A tryptophan on a helix of CheY, the bacterial chemotaxis protein, offers its broad ring to our nanobody. Nearby lie a second helix and loops bearing both acidic and basic side chains. Every structure here is a model, and every verdict on binding is a prediction drawn from the modeled interface, with nothing measured.

The target: MPINKVLVVDDSPTELANIESIVSDAGCLVLTATNGQEALTKAKTEKPDLIFLDIVMPDQDGFSTCRELAGDTDTKNIPVVFVTSKNQKADRVWAQMQGAKGYITKPYSSNEIIDQIKSFQ

The starting nanobody: QVKLEESGGGLVQAGGSLRLSCAASERSVIKYLMAWFRQAPGAEREFVAVITGNGGSKYYADSVKGRFTISRDNAKVTVYLQMNNLKREDTAVYFCAVSKRDSGPTEPEYYDYWGQGTQVTVSS

Predicted starting complex, target first:
């Protein structure tokens, strides 16, 4: 299944702009969200092929957002890859338990994002 | 506003078992993370175990993995810690905690509400 539409989620405008640029340059249509609730809404309405998701966000954090996506029949098949500053072993294990299909720590290279997109092709 | 009350602590011989309970005062807690931390004299508070609101995910510190089991009963708004094969190094005050956020399941700074603790003492 080709990855054509990608949702990127981060509450930081700088971080959001950076990953948006990389994904757009990779040839994908990019949707953005700045919080977990917006991400849940757009995942249901826009049906992206892949979600890049930050963990630390105000109100609805990324782990709980990922768990809700995985528990909803409308979104449970959309792969979620965390892109986050949290880098402990426990964070990676917890991410996997919430249903994440990938985990990229900040700072990241463009190739890490591109390789993740390719891995779901 | 949320109050947490631990119980079930006490003195136990090495190799023995205890079951800790933590009851929450508000039903809103049933959707949040609940965790156990512990603090030995002169040490910093350390993570023991965490469980999601629906009980679907559990995570344990390496030092207790295989010996301790976290569980919850949302009808009673209570989290439990079954502690088996206790060792002298398990001696500590055990704290129940609740986090509205999932961002740091093992990190105390992410937990919003804390109990006053219950003493567990493991003798030889």

Residues are numbered sequentially along each chain, without an antibody numbering scheme. The tryptophan is CheY's W94, and against it lie the nanobody's L33 in CDR1, V50, T52, S57 and Y59 in CDR2, and P105 in CDR3. Also in CDR3, D102 and E107 form salt bridges with CheY's R67 and K86, respectively. Substitutions are always in the nanobody, and each mutant is built on and compared with the running best, initially this starting design.

Problem. Can you tell me whether a mutant with K58→M and Y59→T in CDR2, plus D102→Y and T106→F in CDR3, is predicted to bind less or more avidly?

Solution. Far less avidly, and the model cannot place it with confidence. K58 and T106 only graze the target, but Y59 covers CheY's A90, V93, W94 and M97, and D102 pairs with CheY's R67. Giving up both a ring and a charge plausibly hurts, though we cannot apportion the blame.

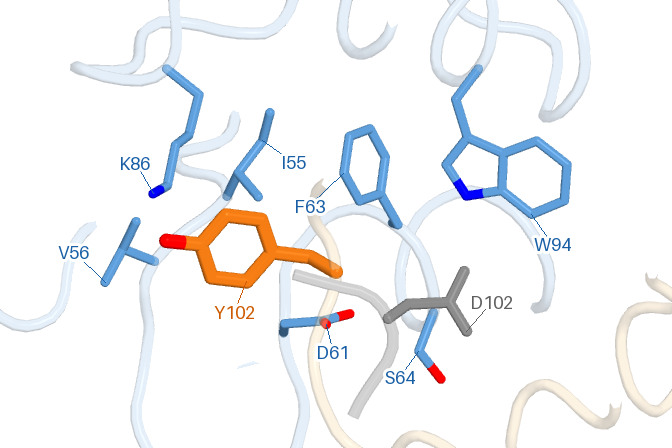
D102→Y near CheY's D61, F63 and W94, with the old side chain gray, the new one orange and target residues blue. Here and below, any dashes link polar atoms that lie close in one sampled model; the text follows the consensus of the predictions, so the two can differ.

Problem. Is predicted binding lower or higher after D102→E and S103→T in CDR3?

Solution. Higher. E102 keeps the salt bridge to CheY's R67 and now reaches its S64. T103 keeps a backbone hydrogen bond to CheY's K86 and adds packing against its V56. These gains may outweigh the loss of two earlier links, from position 102 to the target's W94 and from T52 to its R67. Both substitutions enter the running best.

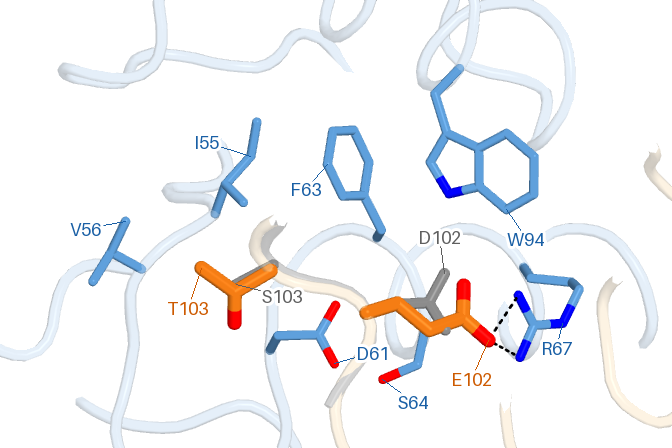
D102→E and S103→T beside CheY's V56, F63, S64 and R67.

Problem. Does T52→N in CDR2 improve the modeled fit with the target?

Solution. Yes, predicted binding improves, and we keep N52. Threonine and asparagine both rest against CheY's W94, so the contacts do not explain the gain. An unbranched start to the side chain might sit more comfortably beside the ring, but that is conjecture.

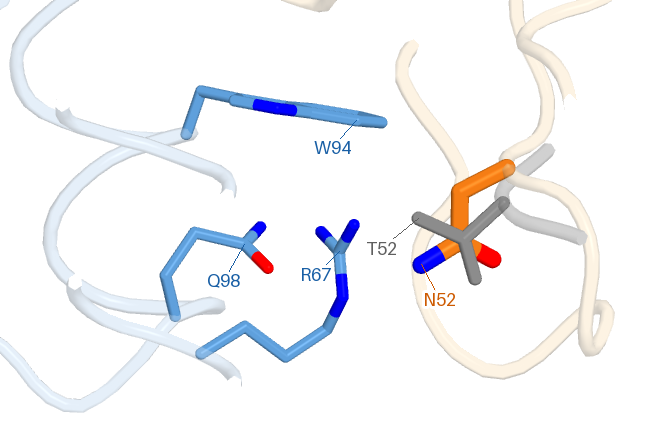
T52→N with CheY's R67, W94 and Q98.

Problem. Do K58→S and Y59→G in CDR2 represent an improvement in predicted binding?

Solution. No, a large regression, with no reliable pose. K58 only brushes CheY's W94 and M97, whereas Y59 lies across its A90, V93 and W94. Glycine has no side chain to cover that helical surface and may also loosen CDR2. It is the likelier culprit, though the substitutions are not separated.

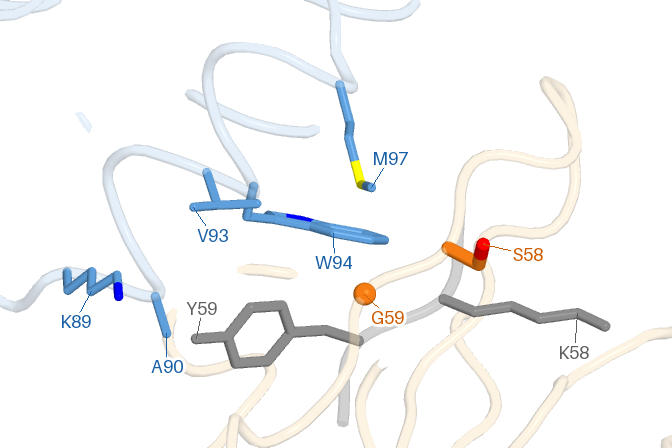
Y59→G and K58→S near CheY's A90, V93, W94 and M97.

Problem. Would you expect R101→N in CDR3 to make the nanobody bind less or more avidly?

Solution. About equally avidly, the model says. In the running best, R101 hydrogen-bonds to the backbone of CheY's M57 and D59, while the shorter asparagine merely skims its D61. Perhaps those bonds barely repay the cost of pinning down a flexible arginine. R101 stays.

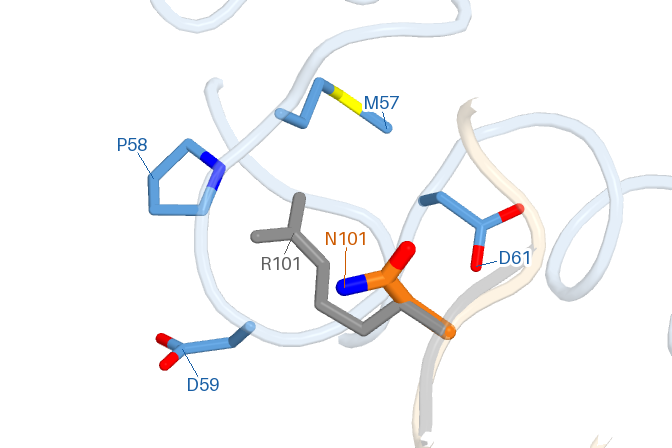
R101→N beside CheY's M57, D59 and D61.

Problem. Is computed binding lower or higher after L33→F in CDR1 and E102→R in CDR3?

Solution. Much lower, and no trustworthy complex emerges. L33 lies against CheY's W94, where phenylalanine would need more room. E102 pairs with CheY's R67, where arginine would set positive against positive. Either could be responsible, and we keep neither.

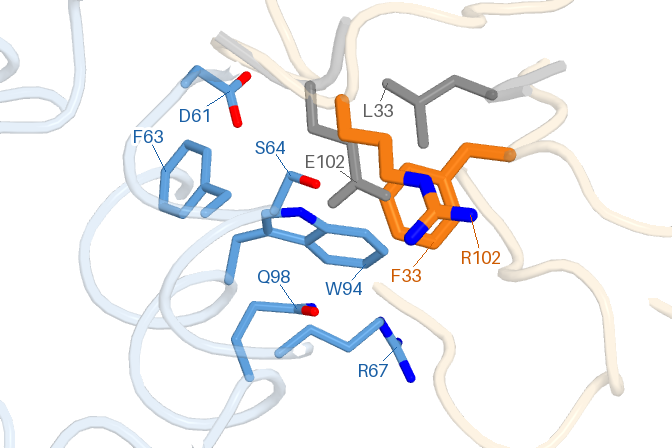
E102→R and L33→F near CheY's D61, R67 and W94.

Problem. Does S28→T in CDR1, together with S99→A, R101→N and T103→A in CDR3, improve modeled complementarity?

Solution. Yes, predicted binding improves, and all four join the running best. Positions 28 and 99 make no lasting target contact before or after. This time N101 preserves the hydrogen bonds to the backbone of CheY's M57 and D59, and also leans on its D61. A103 still touches CheY's V56 and bonds through its backbone to the target's K86, while E102 loses contact with the target's F63 and W94.

Since R101→N alone was neutral, its neighbors may be reshaping the loop so that asparagine can reach. No single substitution earns the credit.

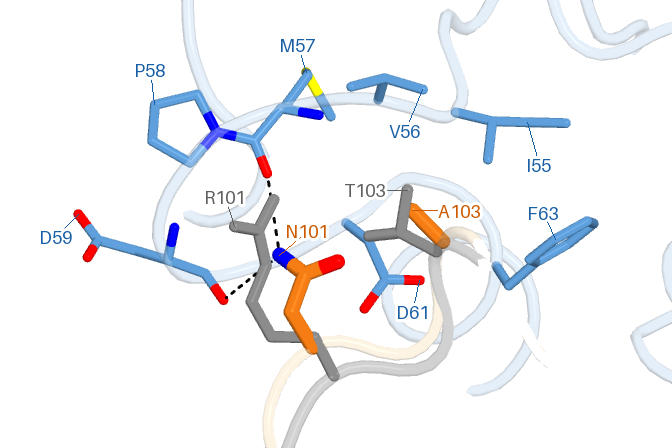
R101→N and T103→A beside CheY's V56, M57, D59 and D61.

Problem. Is the L33→D mutant, altered in CDR1, an improvement in predicted binding?

Solution. No, a severe regression. Leucine presses against CheY's W94, but aspartate hardly reaches either that ring or the target's R67. We appear to lose hydrophobic packing and place a charge at the interface with no salt bridge to compensate.

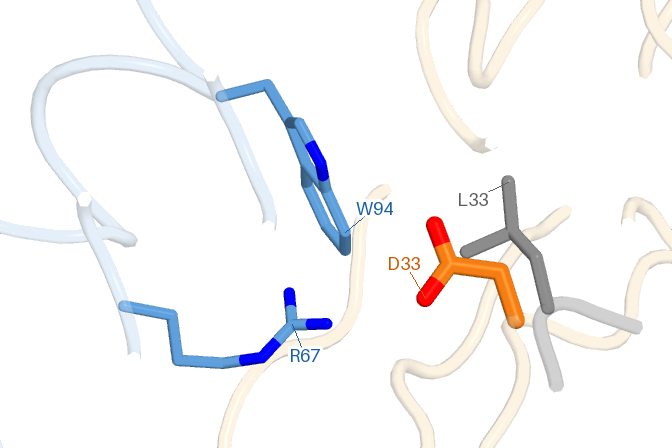
L33→D near CheY's R67 and W94.

Problem. Now take L33→R: is this mutant predicted to bind less or more avidly than the running best?

Solution. Much less avidly. Arginine gives up leucine's packing on CheY's W94 and finds no stable partner. E102 gains contacts with the target's F63, R67 and W94, but S57 loses its hydrogen bond to CheY's Q98, and N101 its bonds to the target backbone. Neither charge seems able to replace a nonpolar side chain here.

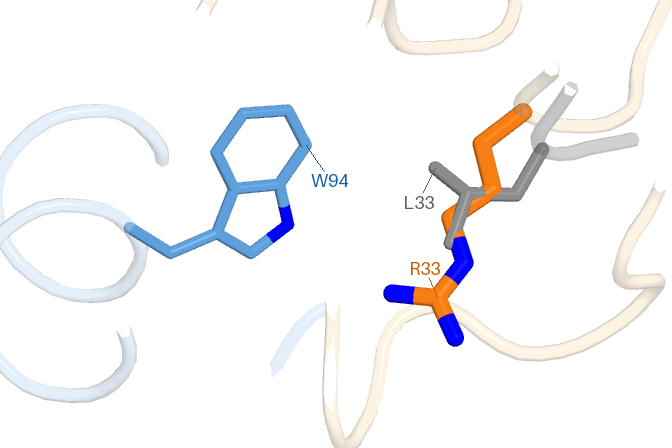
L33→R beside CheY's W94.

Problem. Is predicted binding lower or higher after S57→R in CDR2 with N101→Q, E107→N and Y110→W in CDR3?

Solution. Far lower. N107 forfeits the salt bridge to CheY's K86. Q101 still bonds to the backbone of CheY's D59 but lets go of its M57 and D61. R57 trades serine's bond to CheY's Q98 for one to the backbone of its M97, and W110, like the tyrosine, only grazes the target. Despite some gains elsewhere, the lost polar contacts probably add up, though none is tested alone.

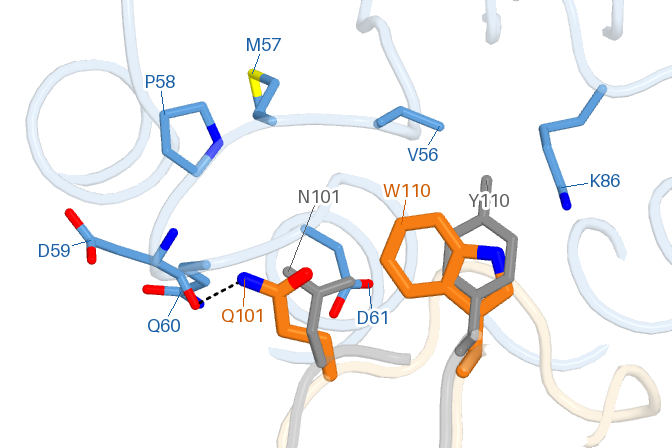
N101→Q and Y110→W near CheY's V56, M57, D59 and K86.

Problem. Does N52→S in CDR2, with E102→D, A103→S and P105→L in CDR3, improve the modeled interface?

Solution. No, predicted binding worsens, and the contacts do not say why. S52 still meets CheY's W94, D102 its R67, S103 its V56 and K86, and L105 its F63 and W94. D102 adds packing on the target's F63, and the nanobody's D62 even gains a salt bridge to CheY's K89. Losing proline may make CDR3 floppier, but that is only one candidate.

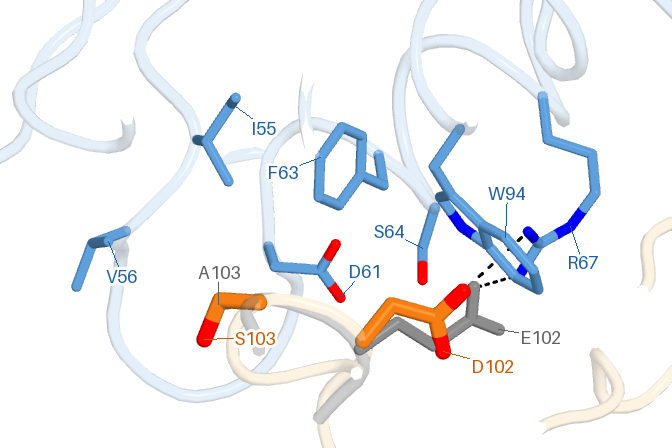
E102→D and A103→S near CheY's V56, D61, F63 and R67.

Problem. Does L33→Y in CDR1 represent an improvement in computed binding?

Solution. No, a steep regression. Tyrosine keeps the contact with CheY's W94 and adds a hydrogen bond to it, so the contacts alone would mislead us. Taken with the aspartate, arginine and phenylalanine mutants, this suggests a space that suits leucine's size and shape as well as its nonpolar character.

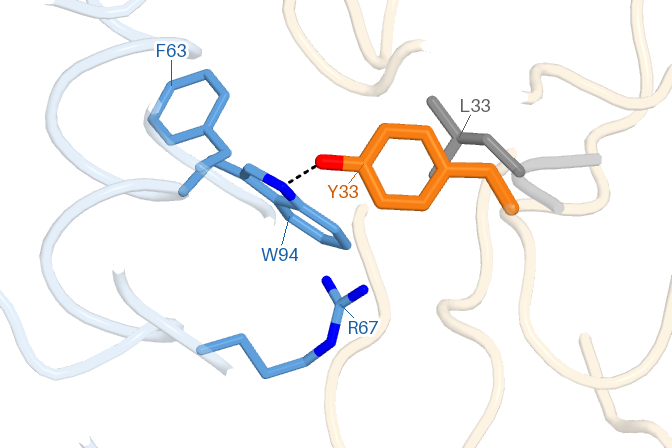
L33→Y beside CheY's F63, R67 and W94.

Problem. Should a mutant with V50→W, S57→F and Y59→L in CDR2, plus A103→Y in CDR3, bind less or more avidly in the model?

Solution. Far less avidly, with its placement left uncertain. V50, S57 and A103 are small residues already touching the target, the first two at CheY's W94 and the last at its V56. Rings there probably crowd the interface. The mutant also removes Y59's ring and the hydroxyl that bonds to CheY's Q98, so several causes are possible.

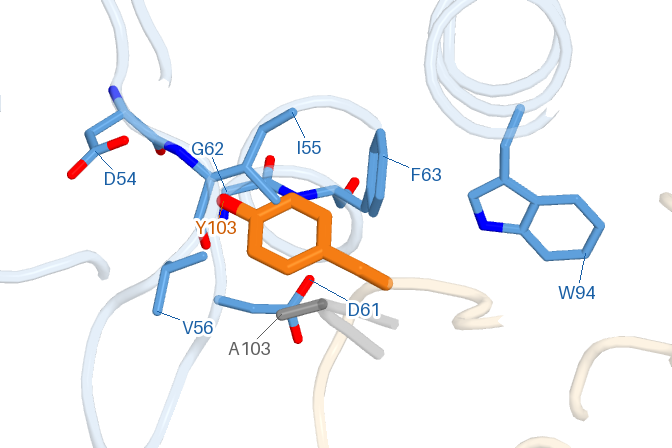
A103→Y, laid onto the earlier design's pose, near CheY's V56, D61 and F63.

Problem. Is predicted binding lower or higher after Y59→Q in CDR2?

Solution. Lower. Glutamine still touches CheY's A90 and W94 and gains a hydrogen bond to the backbone of that alanine, but it loses tyrosine's contact with the target's V93. A broad ring apparently serves this nonpolar patch better than an added polar bond does.

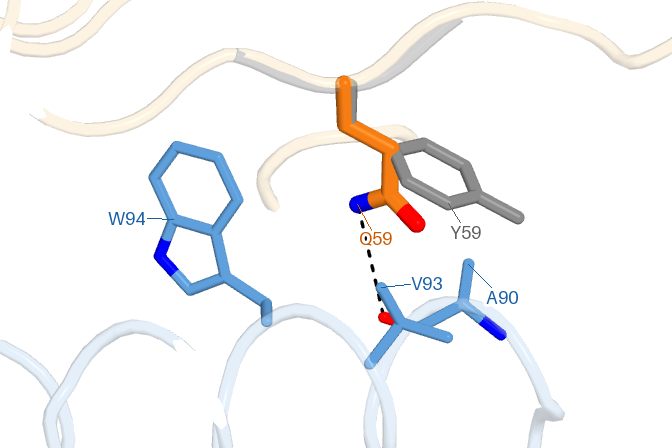
Y59→Q against CheY's A90, V93 and W94.

Problem. Does E102→D in CDR3 improve modeled complementarity?

Solution. No, predicted binding worsens, so E102 stays. Both acids pair with CheY's R67 and bond through the backbone to its D61, whose like charge lies close. The contacts cannot distinguish them, but glutamate's extra methylene may allow a less strained salt bridge. This agrees with both earlier mutants that exchanged these acids.

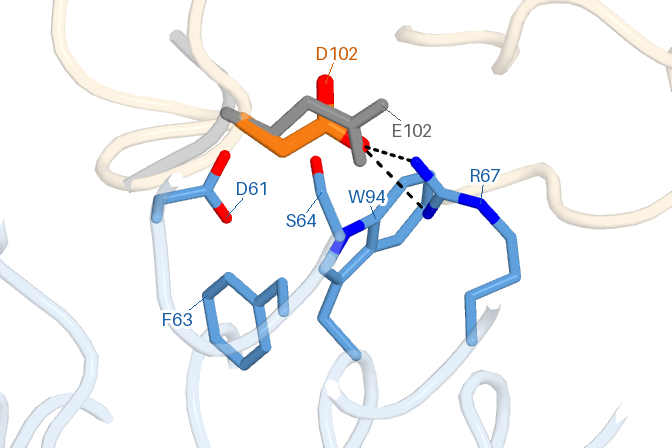
E102→D near CheY's D61, F63 and R67.

The best design overall carries S28→T, T52→N, S99→A, R101→N, D102→E and S103→A. It is predicted to bind far better than the start, with a confidently modeled interface.

Its sequence: QVKLEESGGGLVQAGGSLRLSCAASERTVIKYLMAWFRQAPGAEREFVAVINGNGGSKYYADSVKGRFTISRDNAKVTVYLQMNNLKREDTAVYFCAVAKNEAGPTEPEYYDYWGQGTQVTVSS

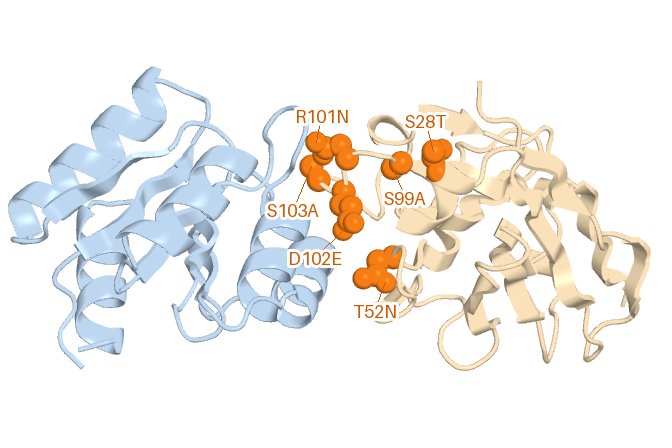
The final complex, with CheY pale blue, the nanobody pale orange and the side chains that differ from the start as orange spheres.

What does this target want? The predictions favor a close-fitting cradle for its W94, built from the nanobody's L33, V50, N52, S57 and P105, with Y59 spreading over CheY's A90 and V93 and S57 bonding to its Q98. Leucine at 33, asparagine at 52 and tyrosine at 59 have support from single substitutions, while the others rest on contacts and combined mutants.

In CDR3, the predictions favor glutamate at 102 facing CheY's R67, and probably an acid at 107 facing its K86. In the final loop, asparagine at 101 bonds to the target backbone, and a small residue at 103 fits against CheY's V56. The predictions argue against charges or tyrosine at 33, removing the ring at 59, shortening the acid at 102 and, less certainly, filling small positions with aromatics. An extra hydrogen bond does not appear to make up for a poorer fit around the tryptophan.